The target is Sterile alpha motif domain-containing protein 13 isoform X3, from Boreoeutheria.

Target sequence: MLSVDMENKENGSVGVKNSMENGRPPDPADWAVMDVVNYFRTAGFEEQASAFQEQEIDGKSLLLMTRNDVLTGLQLKLGPALKIYEYHVKPLQTKHLKNNSS

Starting antibody Fv, with heavy (HC) and light (LC) chains each numbered sequentially: VH: QVQLVQSGAEVKKPGASVKVSCKASGYISALTKIHWVRQAPGQGLEWMGFIHFFSGSTKYNEKFRGKATMTSDTSASTAYMELSSLRSDDTAVYYCARKDYGTLQLAYWGQGTTVTVSS VL: DIVMTQSPSTLSASVGDRVTITCKASQDISSYRAWYQQKPGKAPKLLISDGNKLQSGVPSRFSGSGSGTEFTLTISSLQPDDFATYFCQQRRSSPWTFGQGTKLEIK

Modelled complex:
């Protein structure tokens, strides 16, 4: 793990090519299934991340999921499903819309 | 309730193409994938791949890459599979299918579309 | 590709018989498999899903067993409606593959 002090300040000065985030594309729409799975593993949802793999949810599908898709469609316990939706799916969808609005 | 209704039988000559439709009804979500499975006369079942219904993302059995093209039209609630450069050994029944809520296996099937390729 | 091999290819039996159809996978597929029934001119019907789970609406005389590389479908007491072709299928890896089928015929 790189030190925060050693974190790449060049990203702010060079632009898009230095903007890869955590080893995956910055726009969730470009995420492959394993990018989605790894996102949730590193977010502390390792047990639940397998559901995304089994449903073959790529980034484009993730951005189209409704609240009900997350809460009922993945057959997860309600507590983790609520956290996944509120803290991750919804914010990722919001970030994507902001980045692609004109 | 989930239903998949496919287009009618097709008779084609070698070298032509055909586009089979699969109209989906009932609950459809971002998790919905439409799978395509073929069955040659008197033969078993072959999985051809799937399309994510709303996003349009596809996964092909490599055997059919270049032969089959899967698309979807969300406004018409319809998935399509086009077969190109038809040969007599493409004669088969083509099914669309999907998983149900709560299982990861193909619980809902269309009625099948017979494609006959004859010289 | 994971090869699914069914045995027997054809099985003749009488109403009331207990029958078993076996499926072998060329690799470990854990519990990621299914059994389907197909009657002439009809689409396949899902009977048993992952982990030997019986599908809703399927009679309890149907059961699945096994894990890993060898799986069975058992019909405990054949009914006239059960004469059909049966397919096993794996979803552990792409491409999904089916067994070649077992035709269950009336003796």
């Amino acid at each position: 793990m790189l030190s925060v002090d050693m974190e790449n300040k060049e990203n702010g000065s060079v632009g898009v090519k230095n903007s890869m985030e955590n080893g995956r594309p910055p726009d969730p729409a470009d995420w492959a299934v394993m990018d989605v799975v790894n996102y949730f593993r590193t977010a502390g949802f390792e047990e639940q991340a397998s559901a995304f793999q089994e449903q073959e949810i790529d980034g484009k599908s993730l951005l189209l999921m409704t609240r009900n898709d997350v809460l009922t469609g993945l057959q997860l316990k309600l507590g983790p499903a609520l956290k996944i939706y509120e803290y991750h799916v919804k914010p990722l969808q919001t970030k994507h819309l902001k980045n692609n609005s004109s | 309730q989930v239903q998949l209704v496919q287009s009618g039988a097709e008779v084609k000559k070698p070298g032509a193409s055909v586009k089979v439709s699969c109209k989906a009804s009932g609950y459809i979500s971002a998790l919905t994938k439409i799978h395509w499975v073929r069955q040659a006369p008197g033969q078993g079942l072959e999985w051809m791949g799937f399309i994510h219904f709303f996003s349009g993302s596809t996964k092909y059995n490599e055997k059919f890459r270049g032969k089959a093209t899967m698309t979807s039209d969300t406004s018409a609630s319809t998935a399509y599979m086009e077969l190109s450069s038809l040969r007599s050994d493409d004669t088969a029944v083509y099914y669309c299918a999907r998983k149900d809520y709560g299982t990861l296996q193909l619980a809902y099937w269309g009625q099948g579309t017979t494609v006959t390729v004859s010289s | 590709d994971i090869v699914m091999t069914q045995s027997p290819s054809t099985l003749s039996a009488s109403v009331g018989d207990r029958v078993t159809i076996t499926c072998k996978a060329s690799q470990d597929i854990s519990s990621y498999r299914a059994w389907y029934q197909q009657k002439p001119g009809k689409a396949p019907k899902l009977l048993i899903s992952d982990g030997n789970k019986l599908q809703s609406g399927v009679p309890s005389r149907f059961s699945g067993s096994g894990s890993g590389t060898e799986f069975t479908l058992t019909i405990s007491s054949l009914q006239p409606d059960d004469f059909a072709t049966y397919f096993c299928q794996q979803r552990r890896s792409s491409p999904w593959t089916f067994g070649q089928g077992t035709k269950l015929e009336i003796k």

Nothing here was measured: all structures and effects on binding are a model's predictions.

## Design 1

The changes are HC Tyr27Trp + Ser55Arg + Leu104Tyr. On the target, HC Tyr27 hydrogen-bonds to Asp69, HC Ser55 rests against Lys60, and HC Leu104 against Glu54. Predicted affinity falls sharply, so the start remains the running best. No reliable pose emerges, but all three replacements are larger and may crowd the interface.

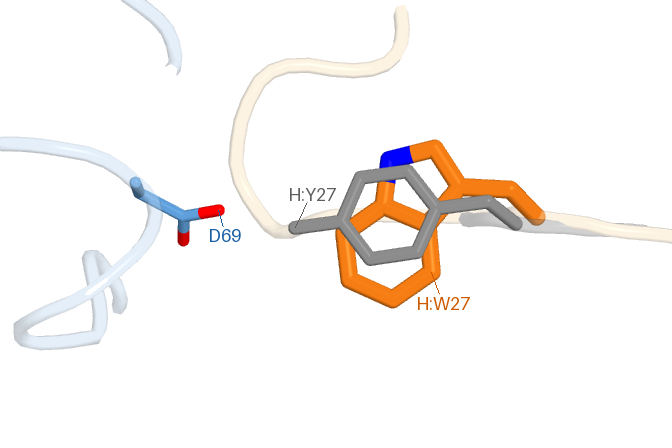
HC Tyr27Trp near target Asp69, overlaid on the earlier pose, with the old side chain gray, the new one orange and the target blue. Only one of the repeated predictions is pictured each time, with dashes for its possible hydrogen bonds; only those that persist from model to model count as bonds in the text.

## Design 2

HC Phe54Lys + Gly102Lys replaces residues that only graze target Leu64 and Gln75, respectively. The modelled interaction gets much stronger, making this the running best. Both lysines remain marginal contacts, and HC Tyr101 loses its packing against target Gly73, so the contacts don't explain the gain. Extra positive charge may suit this acidic site, though neither change can be credited alone.

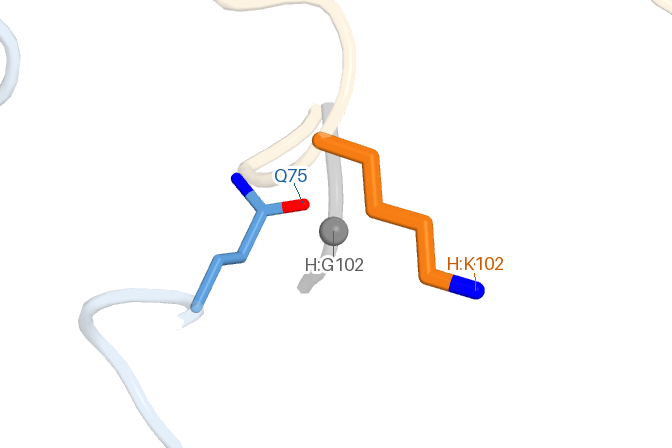
HC Gly102Lys beside target Gln75.

## Design 3

LC Tyr32Glu + Arg91Ser alters two partners of target Glu54: the tyrosine hydrogen-bonds to it and the arginine forms a salt bridge. The pair is computed to be unfavorable and is dropped. Neither new residue keeps a steady contact. Losing a counter-charge while adding an acid probably makes a poor environment for that glutamate.

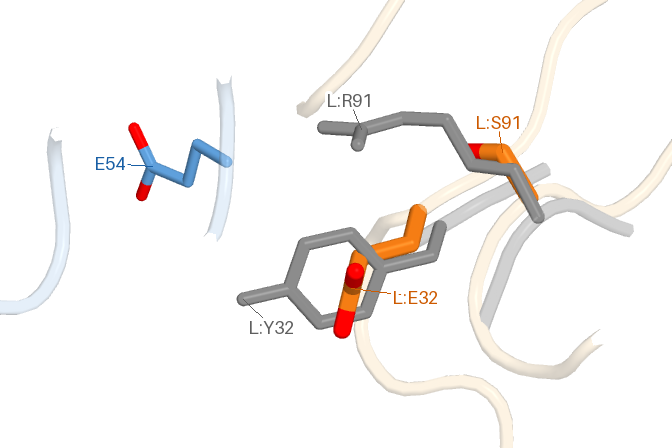
LC Tyr32Glu + Arg91Ser around target Glu54.

## Design 4

Next is HC Leu31Tyr + Tyr101Arg. HC Leu31 nestles among target Ile57, Met65, Gly73 and Leu74, while the HC Tyr101 backbone hydrogen-bonds to target Gln75. This is predicted to diminish binding greatly, and the running best stands. The complex cannot be placed confidently; tyrosine may be too bulky for the leucine's largely nonpolar patch.

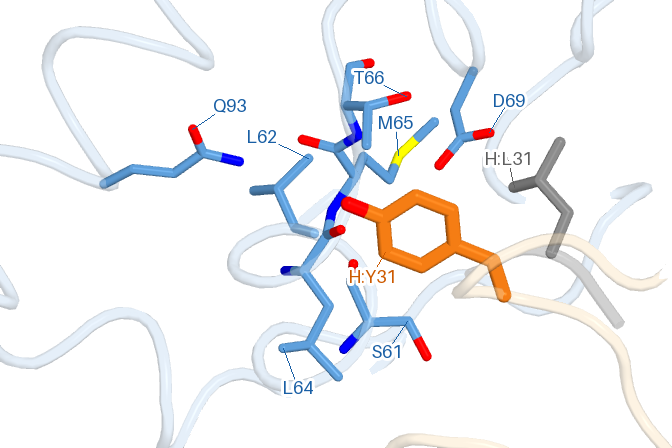
HC Leu31Tyr overlaid on the earlier pose, near target Leu62, Met65 and Asp69.

## Design 5

In HC Ser29Tyr + Lys54Ala + Ser55Glu, the first two old residues brush target Asp69 and Leu64, and the third lies against target Lys60. The modelled interaction gets far weaker, so nothing is kept. With no dependable pose, one guess is that trading positive charge for negative is costly near target Asp58.

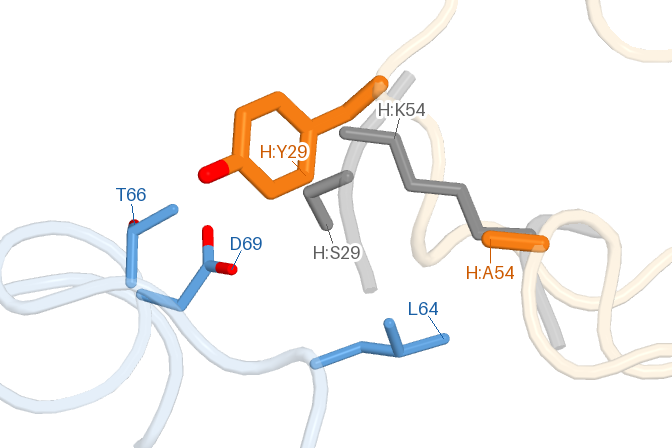
HC Ser29Tyr + Lys54Ala overlaid on the earlier pose, with target Leu64, Thr66 and Asp69.

## Design 6

HC Leu31Tyr + Ser57Lys + Tyr101Thr changes the leucine in the nonpolar patch, a serine hydrogen-bonded to target Asp58, and the tyrosine whose backbone meets target Gln75. Predicted affinity falls far below the running best. The pose is uncertain. HC Leu31Tyr is again a suspect, although it is not tested alone.

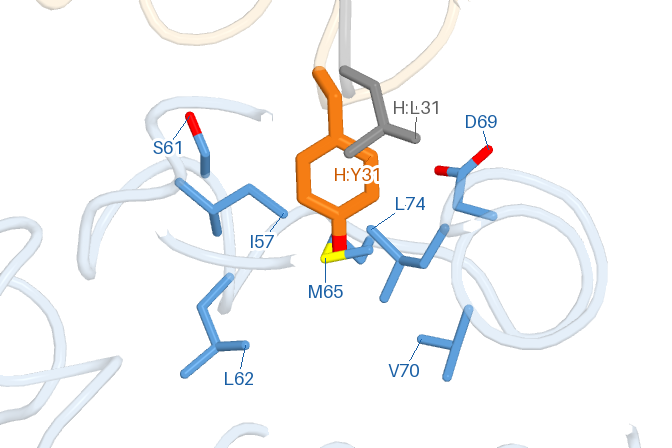
HC Leu31Tyr overlaid on the earlier pose, among target Ile57, Met65 and Leu74.

## Design 7

HC Leu31Ile + Lys54Tyr swaps that same leucine for its isomer and replaces the lysine skimming target Leu64. The combination is computed to be strongly unfavorable and is set aside. HC Ile31 keeps target Ile57 and Met65 but loses Gly73 and Leu74, while HC Tyr54 remains peripheral. Branching closer to the backbone may spoil the fit, and the lost charge could also matter.

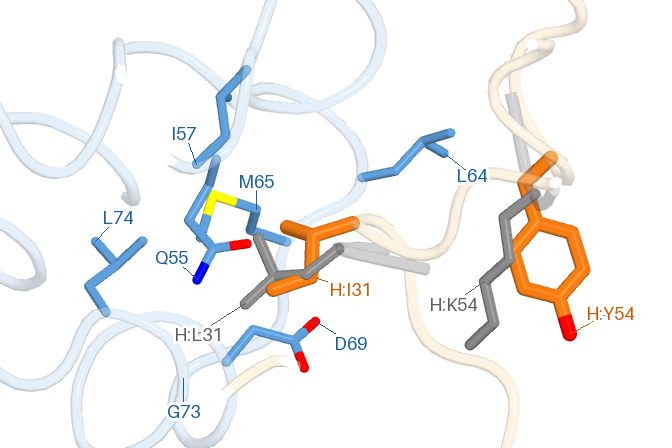
HC Leu31Ile + Lys54Tyr with target Ile57, Leu64, Met65, Gly73 and Leu74.

## Design 8

Here the changes are HC Lys33Gly + Phe50Tyr + Lys54Asp. HC Lys33 hydrogen-bonds to the target's Gln55 backbone and, like HC Phe50, leans on its Glu56; HC Lys54 grazes its Leu64. Predicted affinity drops steeply, leaving the running best in place. No trustworthy pose results. Removing two lysines and adding an aspartate plausibly works against an acidic surface.

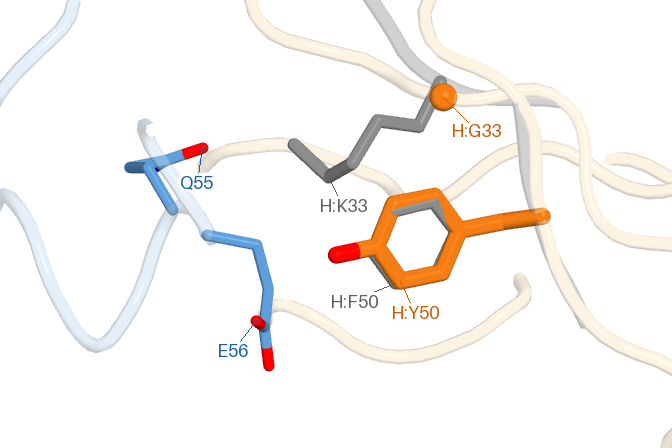
HC Lys33Gly + Phe50Tyr overlaid on the earlier pose, beside target Gln55 and Glu56.

## Design 9

HC Ser57Lys + Tyr101Asp + Leu104Tyr replaces residues contacting target Asp58, Gln75 and Glu54, respectively. The set is predicted to diminish binding severely and is discarded. The binding geometry is unresolved. A lysine near target Asp58 looks attractive, but it may be too long where serine already reaches, and the other changes could equally be responsible.

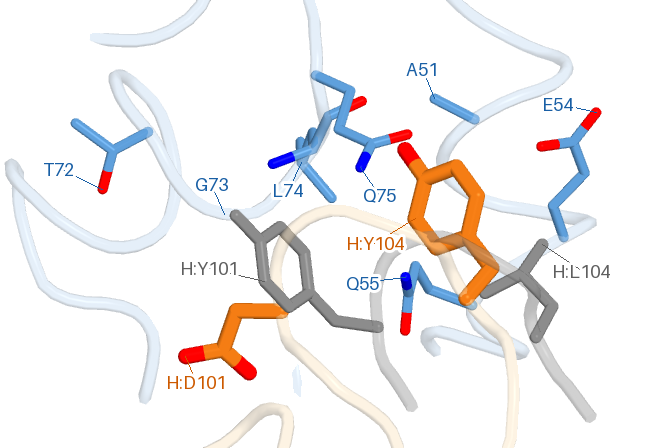
HC Tyr101Asp + Leu104Tyr with target Glu54, Gln55, Gly73 and Gln75.

## Design 10

This design combines HC Lys33Arg + Phe50Leu + LC Ser94Arg. Both old HC residues contact target Glu56, the lysine also bonds to the target's Gln55 backbone, and LC Ser94 has no steady partner. Predicted affinity rises, giving a new running best.

HC Arg33 hydrogen-bonds to the target's Gln55 and Glu56 backbones and its Ser61, while HC Leu50 hardly reaches Glu56. LC Arg94 forms a salt bridge with target Glu10 and a backbone hydrogen bond with target Asn8. Arginine's reach and multiple donors may outweigh two lost links, HC Lys59 to target Glu56 and LC Tyr32 to target Glu54.

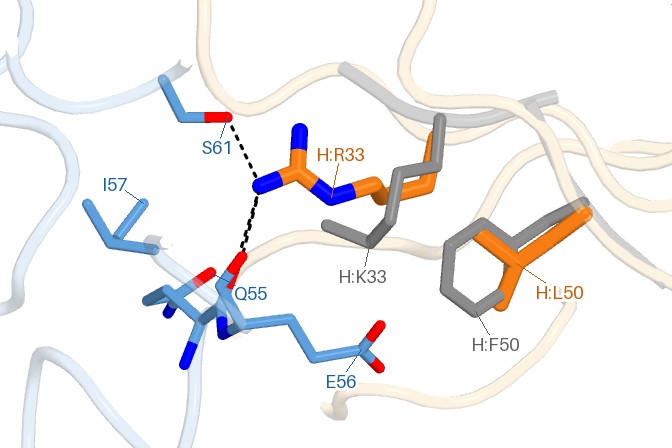
HC Lys33Arg + Phe50Leu near target Gln55, Glu56 and Ser61, with the old binder overlaid on the new pose.

## Design 11

HC Leu31Ile + Tyr101Phe makes two conservative swaps. The leucine now touches target Gln55, Ile57, Met65, Asp69 and Gly73, and the tyrosine lies against target Gly73 and Gln75. The modelled interaction becomes much weaker, and neither change is retained. The isoleucine loses target Gln55 and Asp69; the phenylalanine keeps the backbone hydrogen bonds but loses target Gly73. As in Design 7, shape at HC 31 seems to matter beyond hydrophobicity.

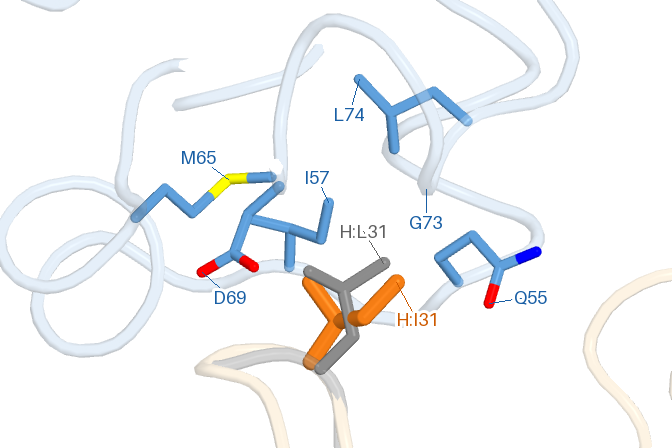
HC Leu31Ile among target Gln55, Ile57, Met65, Asp69 and Gly73.

## Design 12

In HC Ala30Phe + LC Tyr32Gln + LC Arg94His, the alanine sits against target Leu64 and Met65, the tyrosine against target Asn11 and Gly12, and the arginine pairs with target Glu10. The result is computed to be highly unfavorable relative to the running best. HC Phe30 takes over target Met65 and Asp69 from HC Leu31, and HC Tyr27 loses its hydrogen bond, suggesting that the ring displaces its neighbors. Both LC positions also largely disengage.

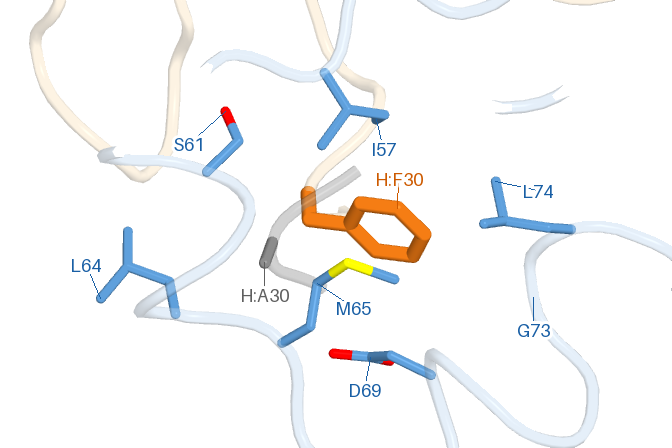
HC Ala30Phe with target Ile57, Leu64, Met65, Asp69 and Leu74.

## Design 13

HC Arg33Lys + LC Arg92Tyr + LC Arg94Ser removes three arginines. On the target, the first bonds to Gln55, Glu56 and Ser61, the second to the Asn11 backbone near Lys9, and the third to Asn8 and Glu10. Predicted affinity falls, so the arginines stay. The pose shifts, HC Lys33 hydrogen-bonds only to target Gln55, and both LC residues lose steady contact. These losses probably outweigh any relief of repulsion from target Lys9.

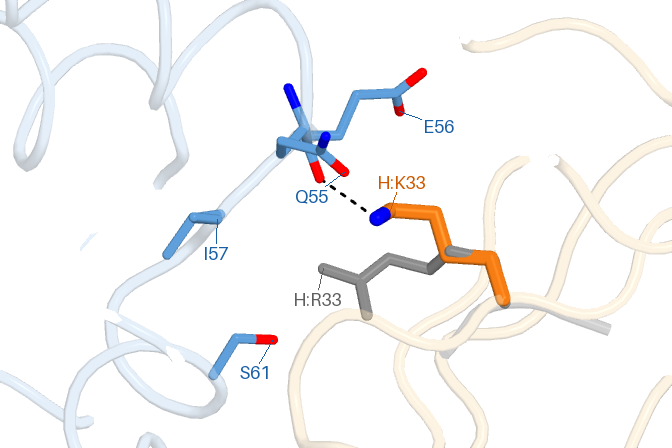
HC Arg33Lys beside target Gln55, Glu56 and Ser61.

## Design 14

HC Leu31Ser + LC Tyr32Lys + LC Arg94Ser alters contacts with the target's nonpolar patch, its Asn11 and Gly12, and its Asn8 and Glu10, respectively. Together they are predicted to diminish binding heavily, and none carries forward. No pose is well defined, but a small polar serine at HC 31 would likely leave the patch poorly covered.

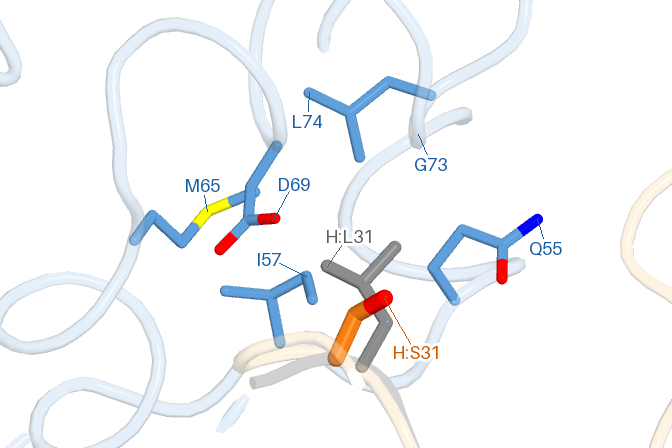
HC Leu31Ser facing target Ile57, Met65 and Gly73.

## Design 15

The changes are HC Leu50Phe + Tyr101Ser + LC Trp96Leu. The leucine grazes target Glu56, the tyrosine contacts target Gln55, Gly73 and Gln75, and the tryptophan hydrogen-bonds to target Glu10. This is predicted to boost binding and becomes the running best. HC Phe50 again packs against target Glu56 and HC Arg33 engages target Gln55 more fully, while HC Ser101 and LC Leu96 make little or no contact. The restored ring may help, or the smaller residues may let the interface settle.

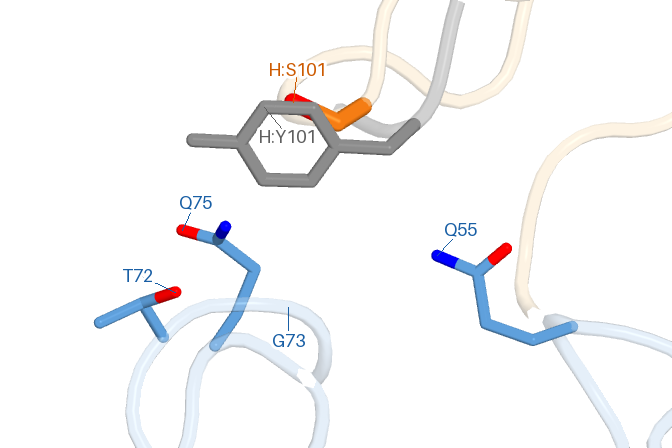
HC Tyr101Ser near target Gln55, Thr72, Gly73 and Gln75.

## What the predictions favor

Design 15 is the overall best, with predicted binding far stronger than the start's. It carries HC Lys33Arg + Phe54Lys + Tyr101Ser + Gly102Lys and LC Ser94Arg + Trp96Leu.

Final sequence: VH: QVQLVQSGAEVKKPGASVKVSCKASGYISALTRIHWVRQAPGQGLEWMGFIHFKSGSTKYNEKFRGKATMTSDTSASTAYMELSSLRSDDTAVYYCARKDSKTLQLAYWGQGTTVTVSS VL: DIVMTQSPSTLSASVGDRVTITCKASQDISSYRAWYQQKPGKAPKLLISDGNKLQSGVPSRFSGSGSGTEFTLTISSLQPDDFATYFCQQRRSRPLTFGQGTKLEIK

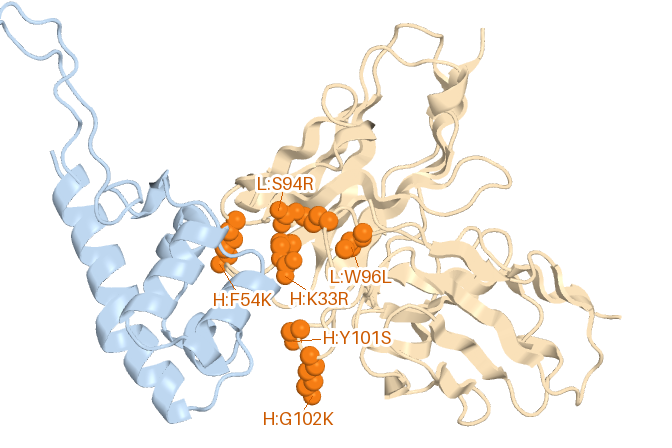
The final complex, with the target pale blue, the binder pale orange and side chains that differ from the start as orange spheres.

At the target's Ile57, Met65 and Leu74 patch, the predictions favor leucine at HC 31 beside a small alanine at HC 30. Every design replacing either fares much worse, although always with other changes present.

Around that patch, they favor partners for the target's acids: HC Tyr27 for Asp69, HC Ser57 for Asp58, LC Arg91 and HC Leu104 for Glu54, and LC Arg94 and HC Phe50 for Glu56 in the final model. HC Arg33, His52 and Ser55 supply hydrogen bonds across target Gln55, Glu56 and Ser61. Lysines at HC 54 and 102 are favored as a pair, and HC 101 need not be aromatic.

The predictions argue against extra bulk at HC 27, 30, 31, 55, 57 and 104, and against removing positive charge or adding acids near this acidic surface.